Researcher: The target is a PepSY domain-containing protein from an unclassified Candidatus Bathyarchaeota, and the binder is a 91-residue minibinder. Nothing here has been measured in a lab: the structures are modelled, and each effect is called from how well a structure prediction model rates the interface.
Target sequence: MTQKSLADSVERERSQAEAGAREFIKQKHSRVERIFLRTVYRERNTWVLHGEVQFKRAYFFGAERSFRLQINPETGEVASYEEHAVSRRNEVK
Starting binder sequence: SLNSFDVFLYDKDGDIVYMYARFEEDEDDDDFNQVPEFELGDYEIILEKRKDNISLYLRDKNSKKILKEEKAKSIKEIAELFLNTAKEVLQ

This is the structural model for those sequences.
């Protein structure tokens, strides 16, 4: 039985994916203040990461963006990156 | 005490499903909601953290209809609700 060994391996992959995402976002933008990683999950051999990035000089409306990142777990490369203006209105209900 | 949780499950085919949610404590502002989202098959599980409570929503991905709504007062409680909801979806 290797369930605990697999869990440890997945947690290490998650940490690596988070580090890769942070590095990619910092390289993509020159004025990053903070990066928040809200959700990290693995589906069909792809890491999906959701979060927000805040930029320095955040006194202007829209100084925060949401993002969705996909990382190939075998190569560590970012396979896709999407960025959107932050909206506080979601049709959850 | 906990600011995050994860779920480690096997789907019906025996494949690993792993999900991790993180809530930042320094963002516990009255006007700030943290909303981790997870895509599972035809469904979305959405967590919404407010100052005093955390909500879980199960939503149909295509119709956007809310199928289930739960509330908790702690991350430990919402993690248990999340695990149960994820199991229902993965069956």
């Amino acid at each position: 039985m290797t369930q605990k060994s697999l869990a440890d391996s997945v947690e290490r992959e998650r940490s690596q994916a988070e580090a890769g995402a942070r590095e990619f976002i910092k390289q993509k933008h020159s004025r990053v203040e903070r990066i928040f990683l809200r959700t990290v999950y693995r589906e069909r051999n792809t890491w999906v990461l959701h979060g927000e990035v805040q930029f320095k000089r955040a006194y202007f409306f829209g100084a925060e963006r949401s993002f969705r990142l996909q990382i190939n777990p075998e190569t560590g490369e970012v396979a896709s990156y999407e960025e959107h203006a932050v909206s506080r209105r979601n049709e959850v209900k | 005490s906990l600011n995050s949780f994860d779920v480690f499950l096997y789907d019906k085919d025996g494949d690993i499903v792993y999900m991790y949610a993180r809530f930042e404590e320094d963002e516990d502002d009255d006007d700030f909601n943290q909303v981790p989202e997870f895509e599972l098959g035809d469904y979305e599980i959405i967590l919404e953290k407010r100052k005093d409570n955390i909500s879980l929503y199960l939503r149909d991905k295509n119709s956007k209809k809310i199928l289930k709504e739960e509330k908790a007062k702690s991350i430990k409680e919402i993690a248990e609700l999340f695990l149960n909801t994820a199991k229902e979806v993965l069956q």

Researcher: The first step changes strand 5 of the binder. What's the predicted verdict on Arg59Met?

Modeller: Unfavorable: weaker binding is predicted, so the starting sequence remains the working design. Arg59 only grazes the target's Glu91 and Val92, and with Met59 the model finds no reliable placement for the binder. Methionine lacks arginine's positive charge, which may be what is missed beside Glu91.

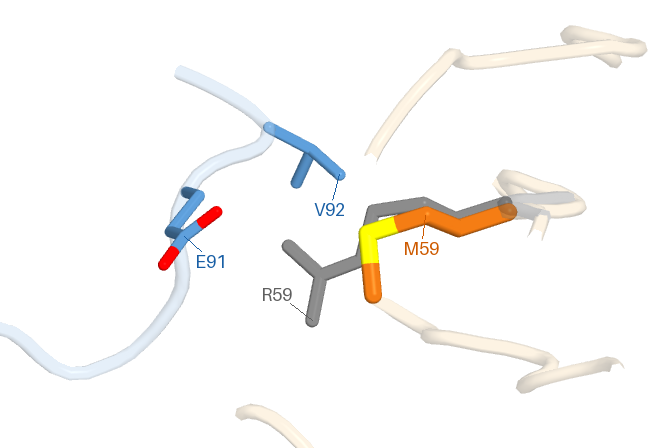
Arg59Met on the binder, with the old side chain in gray, the new one in orange and the target's Glu91 and Val92 in blue. Here and below, any dashes link polar atoms that lie close in one sampled model; a bond that most other predictions lack is treated as absent in the text.

Researcher: Next, Tyr20Met + Glu24Tyr + Asp26Glu, two mutations in strand 2 and one in the loop after it. Would one anticipate this variant to bind the target less well than the working design?

Modeller: Yes, much weaker binding is anticipated, and none of the three is kept. Tyr20 packs against the target's Arg14 and Val40 and pairs backbone to backbone with Val40; Glu24 lies on Phe36; Asp26 forms a salt bridge with Arg34. The variant has no trustworthy pose, so its new contacts can't be read. Losing the aromatic ring at 20 may be the costly part, but this step can't separate the three.

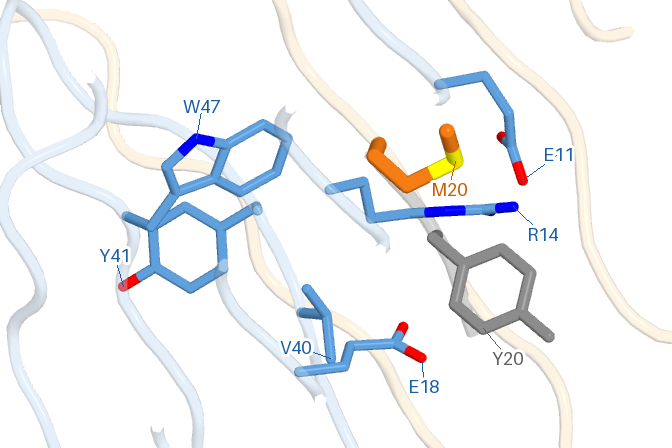
Tyr20Met on the binder, near the target's Arg14, Glu18, Val40 and Trp47.

Researcher: Can you tell me whether predicted binding gets worse or better with Asp26Glu + Val35Ile + Glu37Tyr? The last two sit in strand 3.

Modeller: Better, most likely, and by a large margin, so all three are carried into the working design. Tyr37 now packs on the target's His50 and Arg89 and hydrogen-bonds to Arg89, while the binder's backbone there keeps its hydrogen bond to Thr39. Ile35 reaches Asn90 and Val92, where Val35 had no steady contact. Glu26 gives up the salt bridge to Arg34 and merely brushes Phe36. The larger side chains at 35 and 37 probably help by covering more of the target, though their shares are unknown.

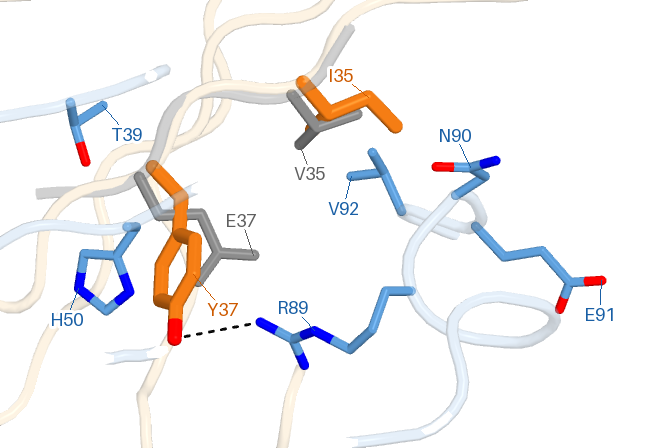
Glu37Tyr and Val35Ile on the binder, beside the target's Thr39, His50, Arg89, Asn90 and Val92.

Researcher: Staying in strand 3, is the Phe38Arg variant a stronger or weaker binder than the working design?

Modeller: Weaker, by a wide margin in the predictions, so Phe38 stays. Phe38 packs on the target's Thr39 and Tyr41; with Arg38 the model can't place the binder with confidence. A likely reason is that a charged side chain is a poor substitute for an aromatic ring against Tyr41.

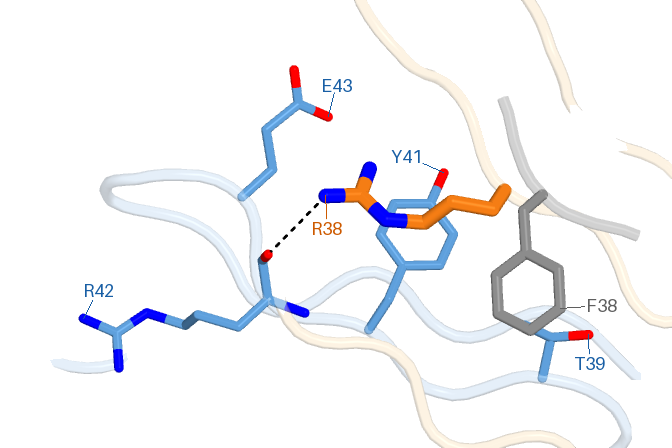
Phe38Arg on the binder, facing the target's Thr39, Tyr41, Arg42 and Glu43.

Researcher: What's the predicted verdict on Arg22Glu + Ile35Val + Tyr37Lys, one mutation in strand 2 and two in strand 3?

Modeller: Unfavorable: far weaker binding is predicted, and the working design is unchanged. Arg22 has a salt bridge with the target's Glu18, despite like charges nearby on the target's Arg14 and Arg22. Glu22 bonds instead to the target's Arg38, and the pose shifts. Val35 only skims Thr39, and Lys37 loses the packing on His50 and Arg89. Elsewhere, binder Glu24 leaves Phe36 and Gln34 lets go of Arg38. Reversing the charge opposite Glu18 may hurt, but the mutations came together.

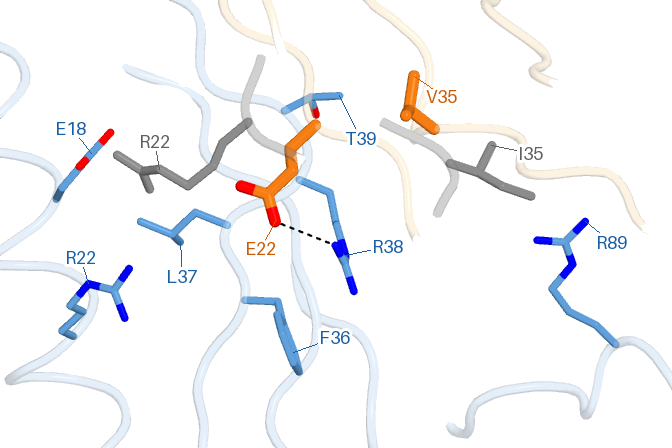
Arg22Glu and Ile35Val on the binder, near the target's Glu18, Arg38, Thr39 and Arg89.

Researcher: Would one anticipate the Arg22His + Ile35Val + Glu48Arg variant to bind less well than the working design? Position 48 is in strand 4.

Modeller: Yes, much weaker binding is anticipated, and nothing is carried forward. Before the change, Arg22 bridges to the target's Glu18, Ile35 packs on Asn90 and Val92, and Glu48 hardly meets Val92. Afterwards there is no dependable pose to compare. Histidine is a less reliable positive charge than arginine, which could weaken the pairing with Glu18, but the blame can't be assigned to one mutation.

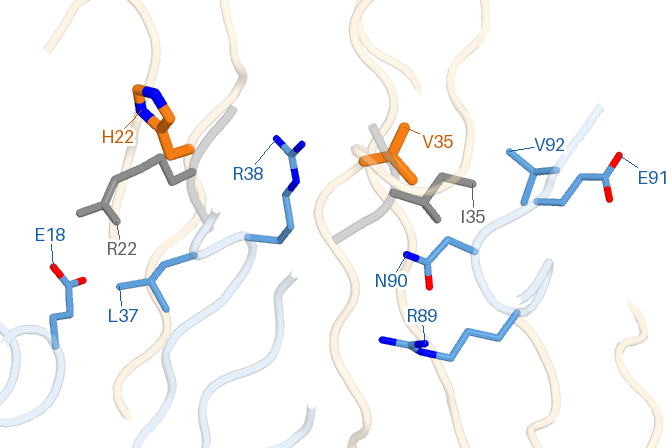
Arg22His and Ile35Val on the binder, with the target's Glu18, Arg38, Asn90 and Val92.

Researcher: Does predicted binding get worse or better with Pro36Asn, in strand 3?

Modeller: Better, most likely, so Asn36 joins the working design. Pro36 packs on the target's Arg38. Asn36 keeps that packing, and its side chain adds a hydrogen bond to Arg38's backbone. Ile35 loses its contact with Val92, yet the prediction still improves. Asparagine's polar side chain can form a bond that proline's cannot, which probably accounts for the gain.

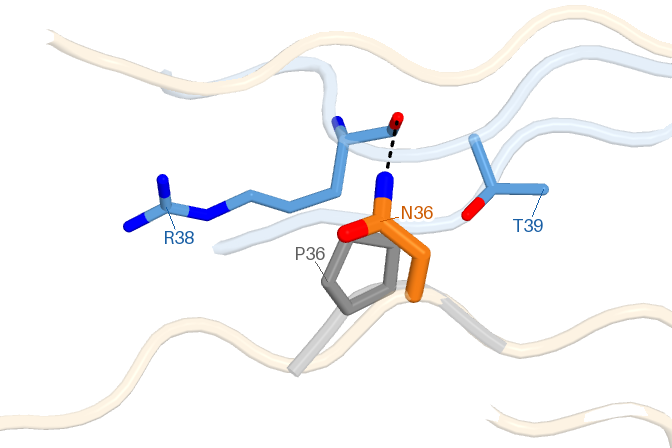
Pro36Asn on the binder, beside the target's Arg38 and Thr39.

Researcher: Is the Ala21Val variant, in strand 2, a stronger or weaker binder than the working design?

Modeller: Weaker, and the predicted drop is large, so Ala21 is retained. The contacts don't explain it: both alanine and valine just touch the target's Arg38, and Asn36 even gains packing on Thr39.

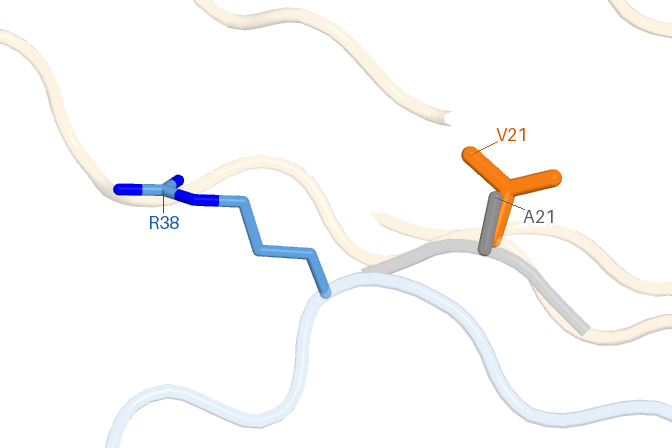
Ala21Val on the binder, near the target's Arg38.

Researcher: Arg59Met comes up again, now on the improved background. What's the predicted verdict?

Modeller: Unfavorable: weaker binding is predicted here too, and Arg59 stays. In this background its side chain hydrogen-bonds to the backbone of the target's Val92. Met59 can't make that bond and only brushes Lys93. Tyr57's packing on Lys93 and Glu69's salt bridge with it also disappear. The lost polar contact is a plausible cause.

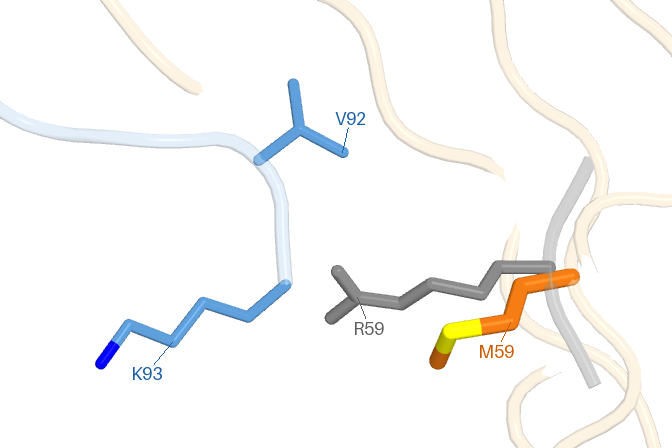
Arg59Met on the binder in the later working design, with the target's Val92 and Lys93.

Researcher: Would one anticipate Asp31Trp, in a loop, to bind less well than the working design?

Modeller: No, comparable binding is anticipated, and Asp31 is kept. It barely meets the target's Arg89, and Trp31 finds no steady contact at all. A large aromatic ring probably brings little where it has nothing to pack against.

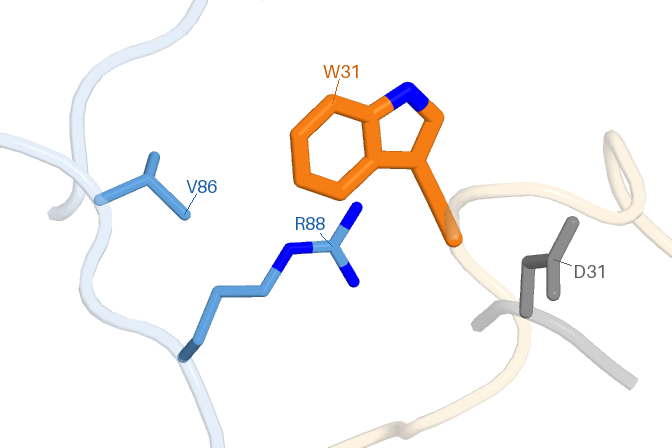
Asp31Trp, with the old binder laid onto the new pose and the target's Val86 and Arg88 shown.

Researcher: Does predicted binding get worse or better with Tyr18Lys + Glu27Asp + Leu40Gln, in strand 2, a loop and strand 3?

Modeller: Worse, most likely, and severely so; the working design stands. Tyr18 packs on the target's Val10, Arg14 and Trp47, hydrogen-bonds to Arg14 and pairs backbone to backbone with Arg42. Glu27 has no steady contact, and Leu40 only grazes Glu43. The variant yields no reliable pose. Lysine puts a positive charge near Arg14 in place of an aromatic ring, a likely problem, though the trio isn't separated.

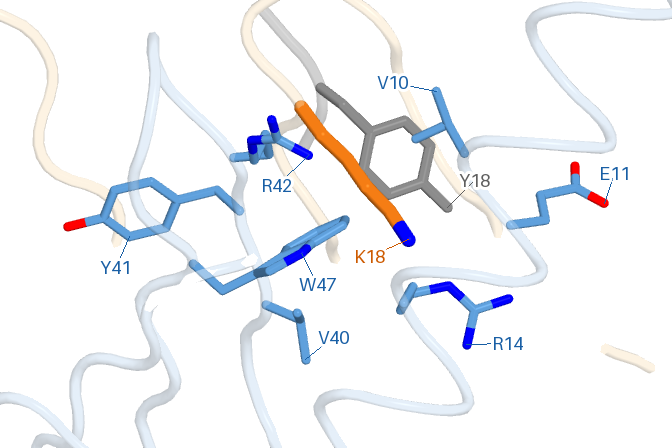
Tyr18Lys, with the variant laid onto the earlier design's pose, near the target's Val10, Arg14, Arg42 and Trp47.

Researcher: Glu24Tyr now comes alone, in strand 2. Is this variant a stronger or weaker binder than the working design?

Modeller: Stronger, according to the prediction, so Tyr24 is carried forward. Glu24 packs on the target's Phe36; Tyr24 covers both Phe36 and Leu37, and its side chain hydrogen-bonds to Leu37's backbone. Binder Arg22 also gains packing on Arg38, and Glu27 on Phe36. An aromatic ring probably suits this greasy patch better than a charge does.

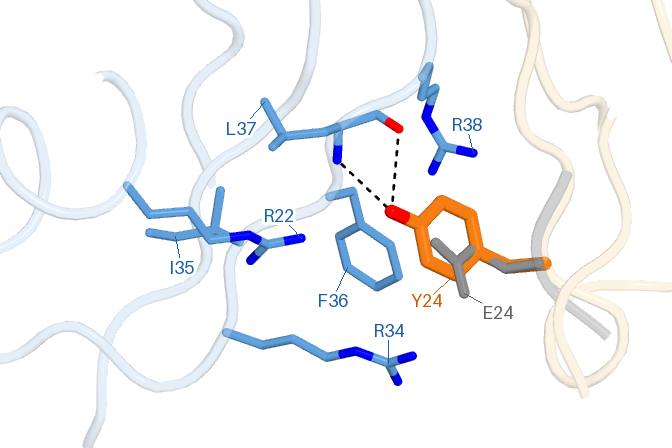
Glu24Tyr on the binder, against the target's Phe36, Leu37 and Arg38.

Researcher: What's the predicted verdict on Phe32Ile, in a loop?

Modeller: Indifferent: no real change is predicted, and Phe32 stays. It scarcely touches the target's Arg38, and Ile32 has no steady contact. A close approach between binder Glu39 and the target's Glu43, both negative, also goes away. With so little contact at 32 to begin with, a small effect is unsurprising.

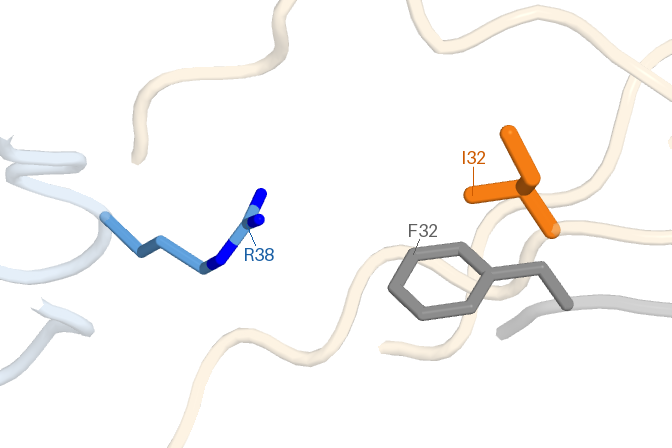
Phe32Ile on the binder, near the target's Arg38.

Researcher: Would one anticipate Arg22Tyr, in strand 2, to bind less well than the working design?

Modeller: Yes, far weaker binding is anticipated, so Arg22 remains. Tyr22 hydrogen-bonds to the target's Arg14 and Glu18, packs on Glu18, Leu37 and Arg38, and keeps the backbone pairing with Arg38. What goes is the salt bridge to Glu18 and the side chain's hydrogen bond to Leu37's backbone; Tyr37 also loses His50. The missing positive charge may outweigh the added packing.

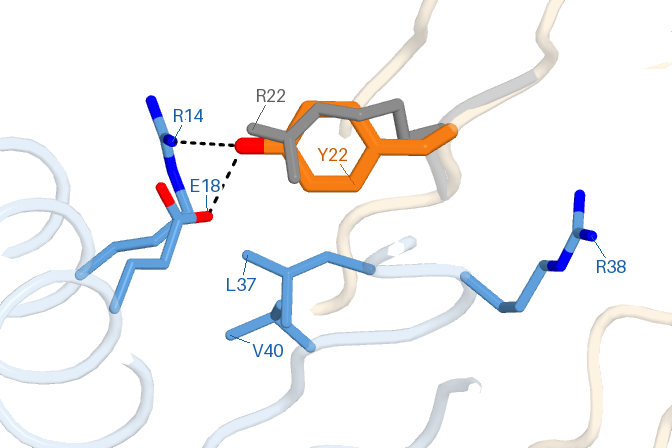
Arg22Tyr on the binder, with the target's Arg14, Glu18, Leu37 and Arg38.

Researcher: Does predicted binding get worse or better with Glu69Arg, in strand 6?

Modeller: Most likely neither, and Glu69 is kept. Its salt bridge with the target's Lys93 vanishes, as like charges would suggest. Tyr57 loses Val92 and Lys93, and Arg59 loses its bond to Val92's backbone. In return, Asp31's backbone hydrogen-bonds to Asn90 and Phe32 packs on Arg89. Those gains may offset the losses.

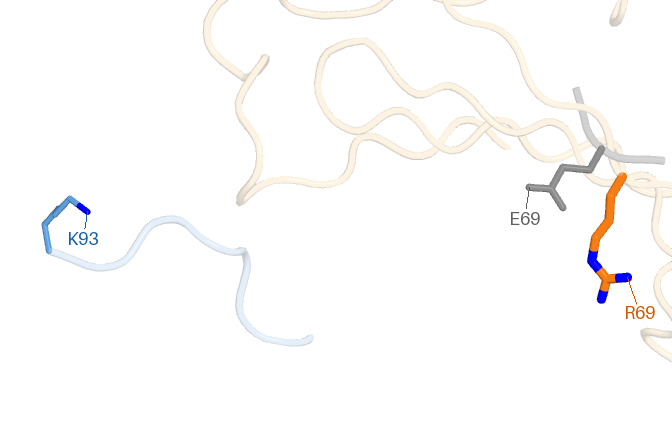
Glu69Arg on the binder, near the target's Lys93.

Researcher: Is the Phe8Gln variant, in strand 1, a stronger or weaker binder than the working design?

Modeller: Weaker, with a large predicted loss, so Phe8 stays. Phe8 packs on the target's Leu6, Ala7 and Val10, while Gln8 only skims them. Ile16 picks up Val10, but Asn36 loses its bond to Arg38's backbone and Glu39 its bond to Tyr41. A polar side chain is probably a poor match for this greasy helix surface.

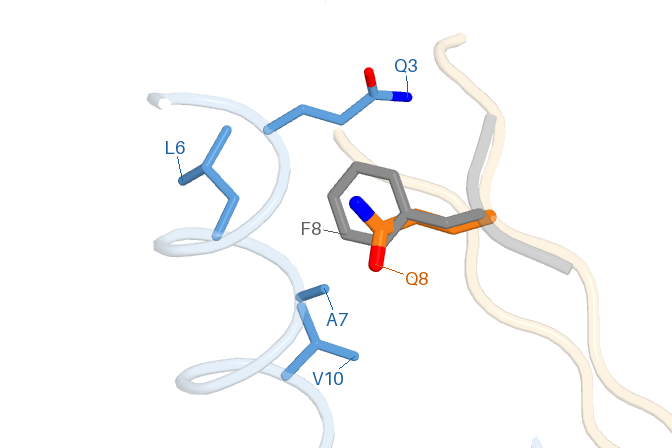
Phe8Gln on the binder, facing the target's Gln3, Leu6, Ala7 and Val10.

Researcher: Where does that leave the working design?

Modeller: The best design carries Glu24Tyr, Asp26Glu, Val35Ile, Pro36Asn and Glu37Tyr, and is predicted to bind far better than the start.
Final binder sequence: SLNSFDVFLYDKDGDIVYMYARFYEEEDDDDFNQINYFELGDYEIILEKRKDNISLYLRDKNSKKILKEEKAKSIKEIAELFLNTAKEVLQ

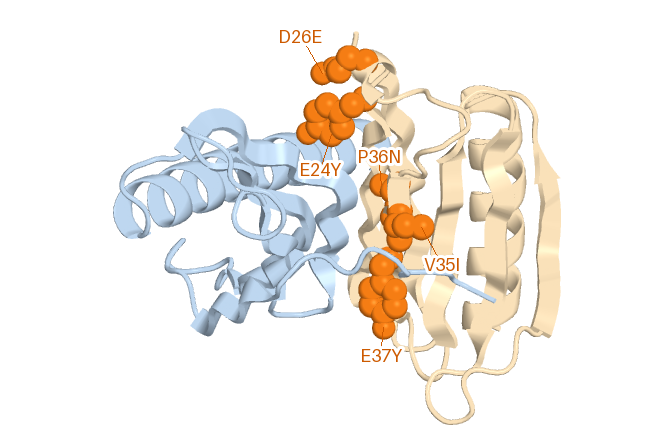
The whole final complex, with the target in pale blue, the binder in pale orange and the side chains that differ from the start as orange spheres.

Researcher: So what does this target want from a binder?

Modeller: The predictions favor greasy or aromatic side chains at the core: Phe8 on the target's Leu6, Ala7 and Val10, Phe38 on Thr39 and Tyr41, and Tyr24 on Phe36 and Leu37. Tyr18 and Tyr20 look similar, but were only replaced alongside other residues.

Position 22 favors arginine, opposite the target's Glu18. Tyrosine alone fares far worse, as do the groups containing glutamate or histidine. Asn36 and Arg59 earn their places with side-chain hydrogen bonds to the target's backbone. Tyr37 and Ile35 arrive in a strongly favored group with Glu26, so their separate worth is unsettled.

What to avoid is a polar or charged side chain at 8 or 38, loss of the arginine at 22 or 59, and added bulk at 21, even though the contacts don't say why. Positions 31, 32 and 69 seem tolerant of the single changes tried, so they are less promising places to seek gains.